# Nanobody design against a Mycobacteriaceae tryptophanase

The target is tryptophanase from Mycobacteriaceae, possibly just one domain of it.

Target sequence: MSATTEHQIAWELADALNQHLTVEDRAVVYMNLGSAHHSAAIRRLLHVALRAQVGLSASILDQLQVWCRVCRREDDFAPLLARLRQPTSSRGLPRPGGVSRGMP

Starting nanobody, numbered sequentially rather than by an antibody scheme: EVQLVESGGGLVQAGESLRLSCAASGSISSILVMGWYRQPPGKQREGVAAIHIFGSAEYAESVKGRFAISKANAKNTVYLQMNSLRPEDTAVYYCKVYSLYGNYWGQGTQVTVSS

The predicted pose of the binder on its target:
């Protein structure tokens, strides 16, 4: 994945999650973007999405999965992406609060 | 809270230059990124350039080589030098700040490039 594509994903995630960012989140995200550490910014943003239970589109999740493969980040990111897909793979029910189910 | 004051817009002919300024005040120590967006007539607002707290800059592909973003740290002011202007650069230009506490927009300044 080119730096431009990773950069674009990071900014799009930051904009989409803006209302869910704490002060600490914002410091981590924007400082890493300014340092060209796009993967660190993306990692923080994915944790924000999980914490705030924000649904990401299948298109964004697919782009992130491709990015993980190209950049050899599966060990760090595949578990996060799998957790972000869980509400779409459950039995069509709303996301259950506070109850974990096994690995997808 | 951050307050932003833009200036420097106007009417110019194609090929000419303009320099936009955006002065920040208020909680300026919390600013992480300052940048410029533009909204061409009848189109969605789009990013133009951004400068990060440590000085690195980013540009939209359509303006690379023509526009330059810079900052004057002592004045908490960001500048957008716009060279080789084209009619397609006609837009309302907005300053935007990304801070620890939120994102803030200026009121916008009109840039009109006639052929």
């Amino acid at each position: 994945m080119s730096a431009t594509t990773e950069h674009q994903i990071a900014w799009e995630l930051a904009d989409a999650l803006n209302q869910h960012l704490t002060v600490e989140d914002r410091a981590v995200v924007y400082m890493n973007l300014g340092s060209a550490h796009h993967s660190a910014a993306i990692r923080r943003l994915l944790h924000v999405a999980l914490r705030a239970q924000v649904g990401l589109s299948a298109s964004i999740l697919d782009q992130l999965q491709v990015w993980c493969r190209v950049c050899r980040r599966e060990d760090d990111f595949a578990p996060l992406l799998a957790r972000l897909r869980q509400p779409t793979s459950s039995r069509g029910l709303p996301r259950p609060g506070g109850v974990s189910r096994g690995m997808p | 809270e951050v307050q932003l004051v833009e200036s420097g817009g106007g009417l110019v002919q194609a090929g000419e230059s303009l320099r936009l300024s955006c002065a920040a005040s208020g909680s300026i120590s919390s600013i992480l990124v300052m940048g410029w967006y533009r909204q061409p007539p009848g189109k969605q607002r789009e990013g133009v350039a951004a400068i990060h707290i440590f000085g690195s800059a980013e540009y939209a592909e359509s303006v690379k080589g023509r526009f330059a973003i810079s900052k004057a740290n002592a004045k908490n002011t960001v500048y957008l030098q716009m060279n080789s202007l084209r009619p397609e650069d006609t837009a309302v230009y907005y300053c935007k700040v990304y801070s620890l506490y939120g994102n803030y927009w200026g009121q916008g300044t009109q840039v009109t490039v006639s052929s």

All structures and binding outcomes here are computational predictions, not measurements.

## 1. Phenylalanine in place of Leu100

Leu100, in the nanobody's CDR3, rested on the target's helical Val23 and Ala27. Applied to the starting design, phenylalanine was predicted to disfavor binding. The mutant had no reliable pose, but the ring may have been too bulky for this patch. Leucine stayed.

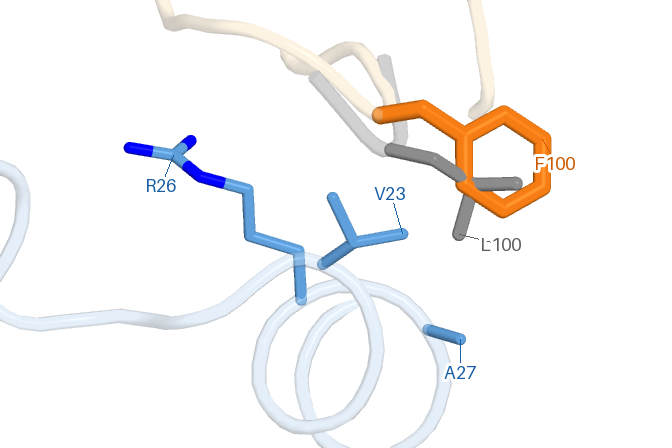
Phenylalanine in place of Leu100 near target Val23, Arg26 and Ala27, with the old side chain gray, the new one orange and target residues blue. In every panel, a dashed line is a polar contact in that particular model; the description keeps to bonds found in a majority of the models.

## 2. Glutamate in place of Asn103

Asn103 of CDR3 hydrogen-bonded to the target's Asn18 and Arg26. Next to the starting design, the glutamate mutant was predicted to bind far worse, and was dropped. It could not be placed confidently. Glutamate is longer and cannot donate a side-chain hydrogen bond, so it probably failed to reproduce asparagine's fit.

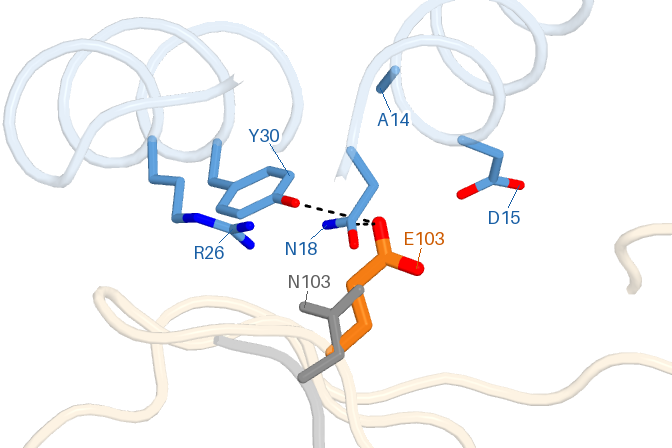
Glutamate in place of Asn103, near target Asp15, Asn18 and Arg26.

## 3. Proline in place of Ser56

Ser56 of CDR2 hydrogen-bonded to the backbone of target Gly34. Proline seemed to hurt predicted binding, so serine stayed. No dependable pose emerged; proline has no hydrogen-bond donor and may also have distorted the loop.

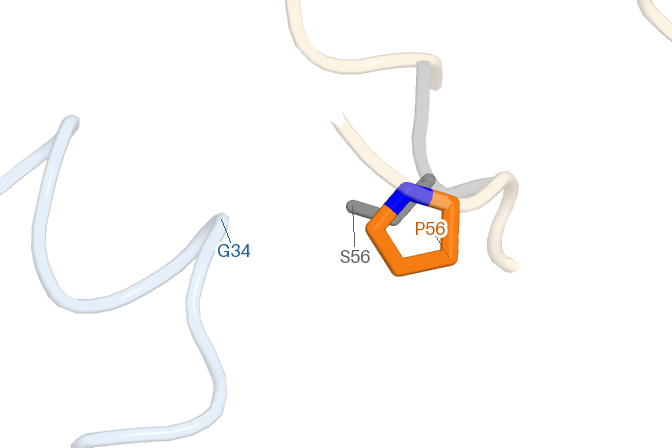
Proline in place of Ser56, laid onto the earlier pose beside target Gly34.

## 4. Isoleucine in place of Leu32, glutamate in place of Leu100

Leu32 of CDR1 lay against the target's Tyr30 and Met31, and Leu100 against its Val23 and Ala27. Together the mutations sharply lowered predicted affinity, and neither was kept. The pose was uncertain. A charge on a nonpolar patch is a plausible cause, but neither mutation was tested alone.

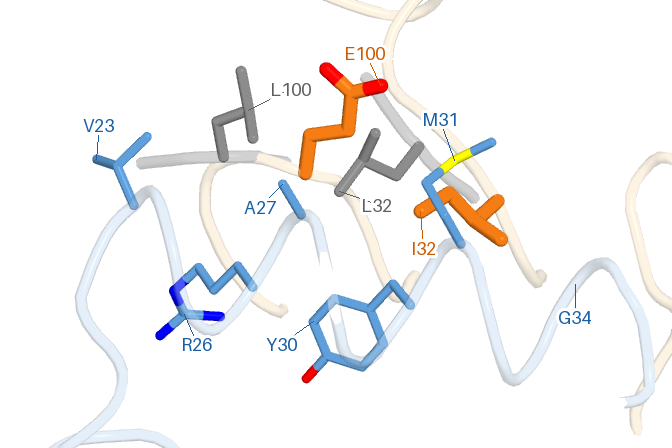
Isoleucine in place of Leu32 and glutamate in place of Leu100, near target Val23, Ala27, Tyr30 and Met31.

## 5. Asparagine in place of Tyr98

Tyr98 of CDR3 packed against the target's Trp11 and Tyr30. The asparagine mutant outperformed the starting design in the prediction and became the best design so far. Asn98 still touched Tyr30 but no longer reached Trp11. The contacts alone do not explain the gain; perhaps a smaller residue relieved crowding between the target's rings.

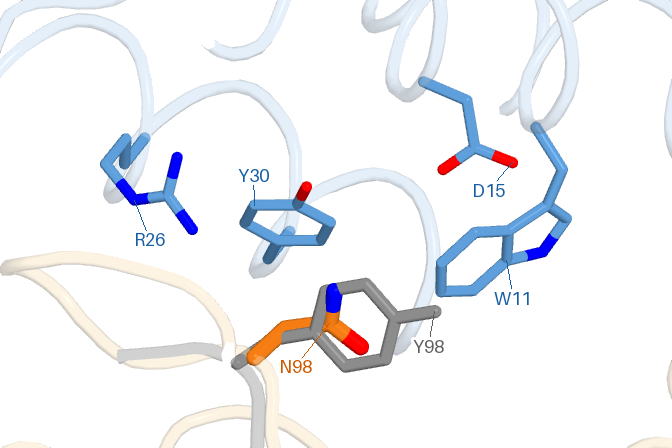
Asparagine in place of Tyr98, near target Trp11 and Tyr30.

## 6. Tyrosine in place of His52, arginine in place of Ser56

In CDR2, His52 touched the target's Leu33 and Gly34, and both it and Ser56 hydrogen-bonded to the Gly34 backbone. Applied to the best design so far, the pair was predicted to favor binding strongly, and both were carried forward.

Tyr52 kept the packing and hydrogen-bonded to target Trp11, while the nanobody's Glu58 lost its bond to that residue. Arg56 bonded to the backbone of Leu33 and Gly34 and lay against Ala36. Arginine's donors suit the exposed carbonyls at a helix end, though this mutant could not apportion the credit.

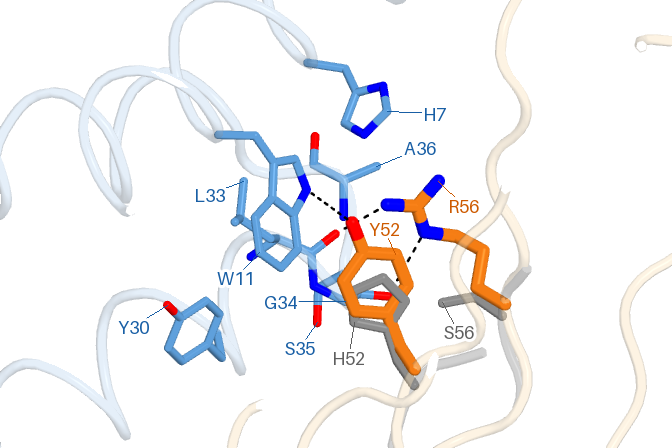
Tyrosine in place of His52 and arginine in place of Ser56, near target Trp11, Leu33, Gly34 and Ala36.

## 7. Histidine in place of Tyr52

Tyr52 bonded to the target's Trp11 and packed on its Leu33 and Gly34; this mutation restored histidine while retaining Arg56. Next to the best design so far, the mutant was predicted to bind worse. His52 touched only Gly34, and the nanobody's Glu58 regained its Trp11 bond. Tyrosine therefore contributed in its own right, probably through its longer reach, and it stayed.

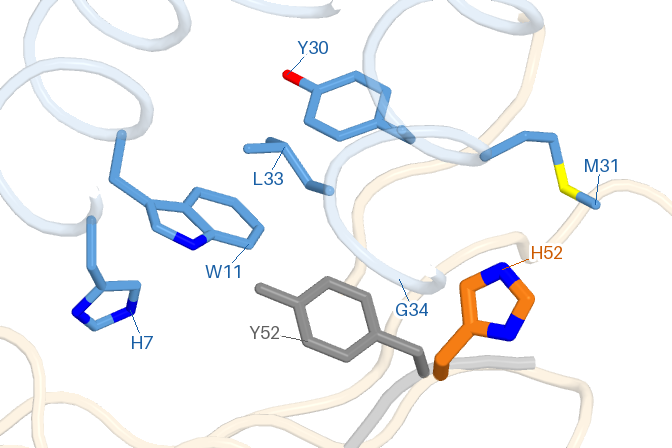
Histidine in place of Tyr52, near target Trp11, Leu33 and Gly34.

## 8. Glutamate in place of Asn98

In the best design so far, Asn98 both touched and hydrogen-bonded to target Tyr30. Glutamate seemed to hurt predicted binding badly and was discarded. With no trustworthy pose, one can only infer that a partly buried negative charge was costly here.

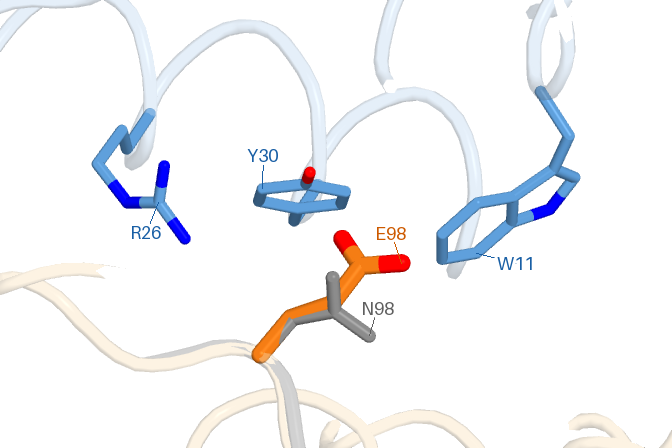
Glutamate in place of Asn98, laid onto the earlier pose near target Trp11, Arg26 and Tyr30.

## 9. Proline in place of Val33

Val33 of CDR1 leaned on target Tyr30. Proline lowered predicted affinity greatly, so valine stayed. The complex could not be modelled with confidence. Proline removes a backbone NH and restricts the chain, which may have upset the base of the loop.

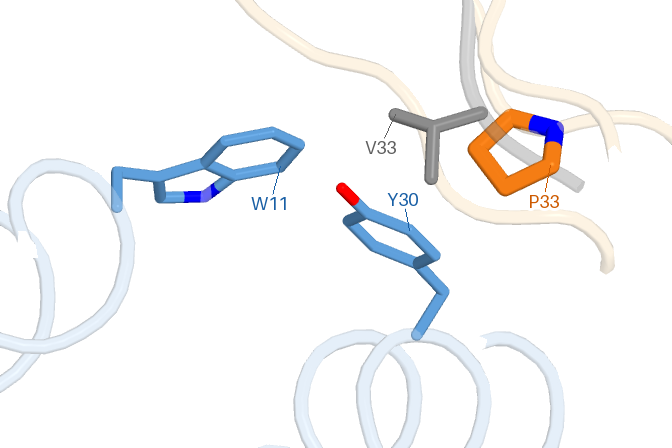
Proline in place of Val33, laid onto the earlier pose near target Trp11 and Tyr30.

## 10. Alanine in place of Val33

This mutant shortened the same side chain that met target Tyr30. It outperformed the best design so far in predicted binding and replaced it. Ala33 only grazed Tyr30, while the neighboring Leu32 gained contact with target Arg26. Less bulk, without proline's constraint, may have let CDR1 settle more favorably.

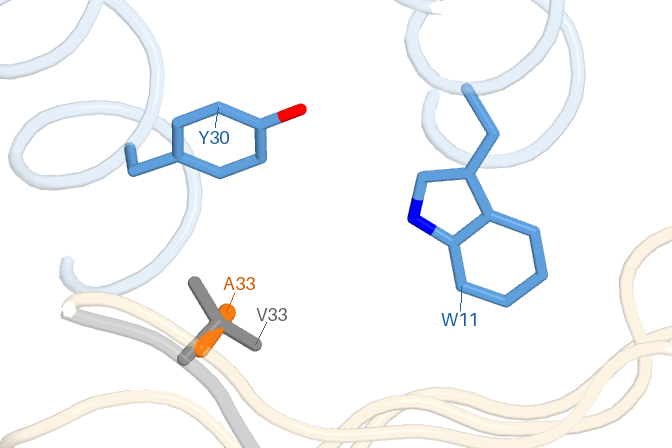
Alanine in place of Val33, near target Trp11 and Tyr30.

## 11. Leucine in place of Tyr52

Tyr52 still linked the target's Trp11, by a hydrogen bond, with its Leu33 and Gly34. Applied to the best design so far, leucine was predicted to disfavor binding and was not kept.

Leu52 packed against the same residues without the bond. Around it, the nanobody's Glu58 bonded to Trp11 but stopped packing on target His38, and Arg56 lost its packing on Gly34. New contacts from Phe54 to target Gly34 and from Ser99 to target Arg26 did not compensate. Nonpolar bulk alone apparently could not replace tyrosine.

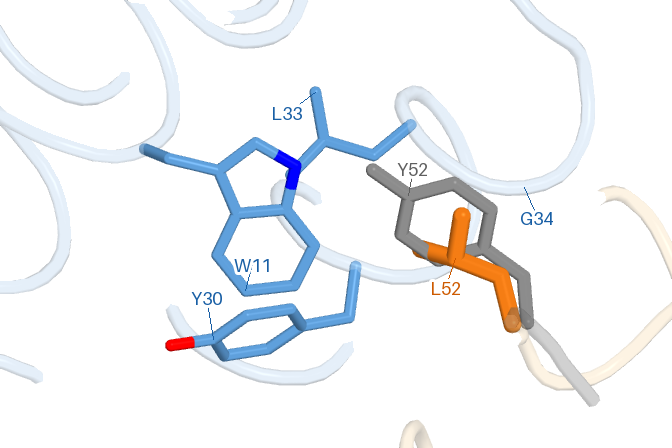
Leucine in place of Tyr52, near target Trp11, Leu33 and Gly34.

## 12. Valine in place of Asn98

Asn98 offered target Tyr30 both packing and a hydrogen bond. Next to the best design so far, the valine mutant was predicted to bind about equally well, so asparagine stayed. Val98 kept only the packing, but the nanobody's Ala33 now pressed on Tyr30, and the backbones of Ser99 and Leu100 bonded to target Arg26. Being small and uncharged seemed to matter more here than the hydrogen bond.

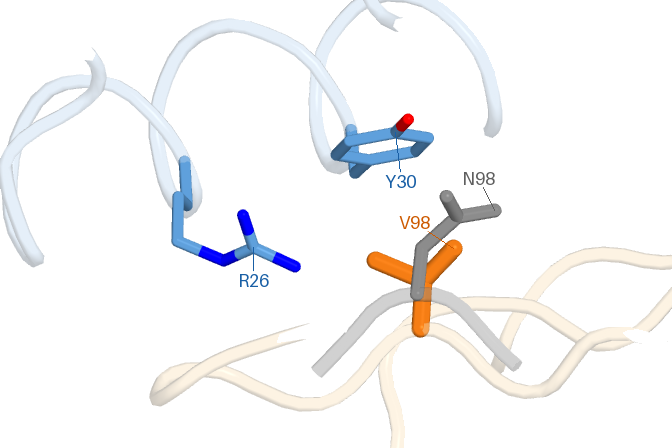
Valine in place of Asn98, near target Arg26 and Tyr30.

## 13. Glutamine in place of Asn103

Asn103 bonded to the target's Asn18 and Arg26 and also packed on Asn18. Glutamine seemed to hurt predicted binding severely and was dropped. No convincing pose resulted. Since glutamine keeps the amide and, like glutamate, adds a methylene, length was the likely problem for both.

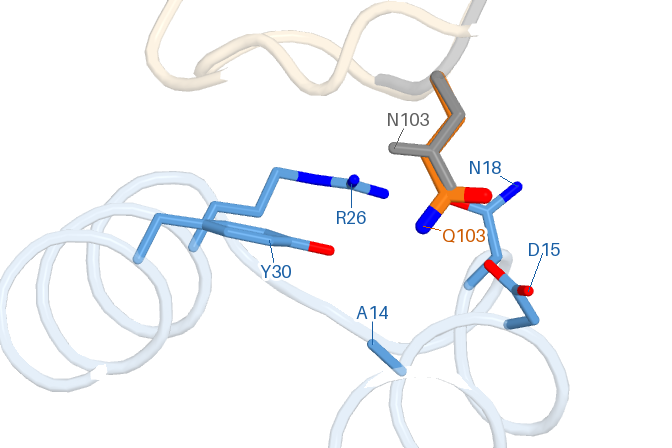
Glutamine in place of Asn103, laid onto the earlier pose near target Asp15, Asn18 and Arg26.

## 14. Alanine in place of Leu100

Leu100 continued to cover the target's Val23 and Ala27. Alanine left predicted affinity about unchanged, and leucine was retained. Ala100 merely brushed target Val23 and Arg26. Leucine's packing thus appeared dispensable, consistent with phenylalanine having suffered from excess bulk.

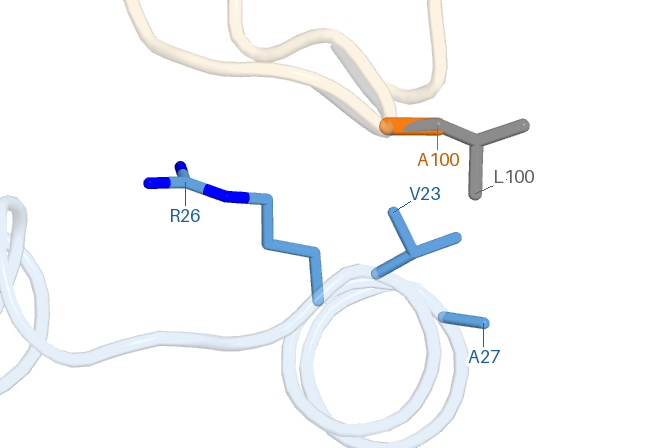
Alanine in place of Leu100, near target Val23, Arg26 and Ala27.

## 15. Asparagine in place of Tyr52

Tyr52 spanned the target's Trp11, Leu33 and Gly34. The asparagine mutant underperformed the best design so far by a wide predicted margin and was discarded. Asn52 bonded to the backbone of target Met31 and Leu33 but lost the ring's contacts. The nanobody also lost the Arg56 bond to Leu33, Glu58 packing on His38 and Leu100 packing on Ala27. A short polar residue probably left this site underfilled and shifted the wider interface.

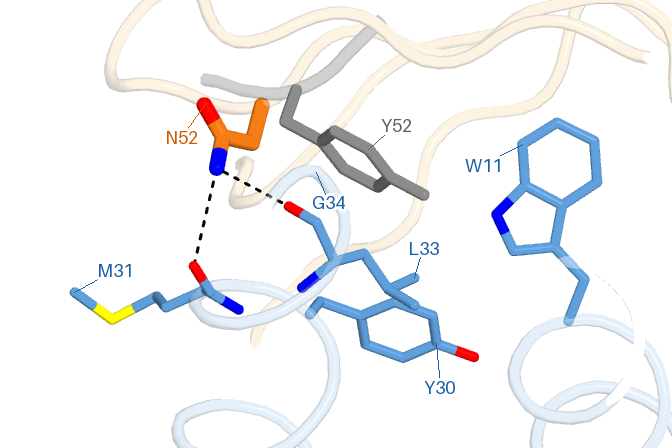
Asparagine in place of Tyr52, near target Trp11, Met31, Leu33 and Gly34.

## 16. Serine in place of Arg56, arginine in place of Ser99

Arg56 bonded to the backbone of target Leu33 and Gly34 and lay against Gly34 and Ala36, while Ser99 of CDR3 scarcely met target Arg26. Applied to the best design so far, the pair was predicted to disfavor binding strongly, and neither was kept. The pose was unreliable. Lost Arg56 contacts, repulsion between Arg99 and target Arg26, or both could have been responsible.

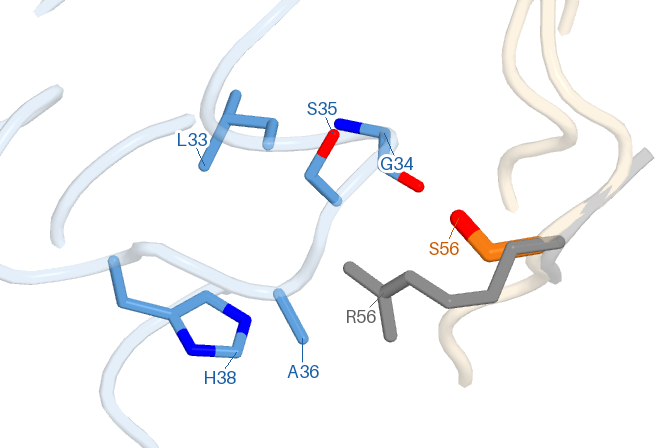
Serine in place of Arg56, laid onto the earlier pose near target Leu33, Gly34 and Ala36.

## The best design overall

Mutant 10 finished best, carrying Ala33, Tyr52, Arg56 and Asn98. It was predicted to bind far better than the starting nanobody, with a confidently modelled interface.

Final sequence: EVQLVESGGGLVQAGESLRLSCAASGSISSILAMGWYRQPPGKQREGVAAIYIFGRAEYAESVKGRFAISKANAKNTVYLQMNSLRPEDTAVYYCKVNSLYGNYWGQGTQVTVSS

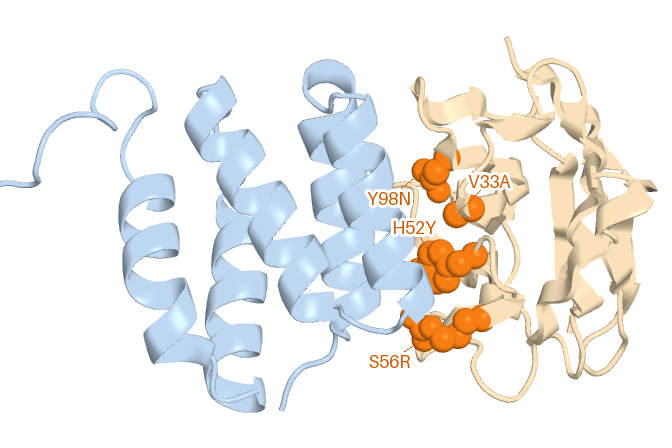
The whole final complex, with the target pale blue, the nanobody pale orange and side chains that differ from the start as orange spheres.

## What the predictions favor against this target

The predictions favor a nanobody anchored by Tyr52 and Asn103. Tyrosine at 52 combined packing on the target's Leu33 and Gly34 with a hydrogen bond to its Trp11, and beat histidine, leucine and asparagine. The short amide at 103 fitted the target's Asn18 and Arg26, where both longer replacements fared far worse. Arginine at 56 appears well suited to the target's Leu33 and Gly34 backbone, although its effect was never isolated.

Facing target Tyr30, they favor small, uncharged side chains: alanine at nanobody position 33, and asparagine or valine at 98. At 100, leucine and alanine served about equally.

The final model also had the nanobody's Lys96 salt-bridged and Tyr37 hydrogen-bonded to target Asp15, Ile53 and Phe54 on target Met31, and Glu58 against target His7 and His38. None of these positions was varied, so their importance is untested.

The predictions argue against proline at nanobody positions 33 and 56, glutamate or tyrosine at 98, phenylalanine at 100, and a longer side chain at 103. Isoleucine at 32, glutamate at 100 and arginine at 99 appeared only in poorly performing double mutants, so they remain suspect rather than ruled out.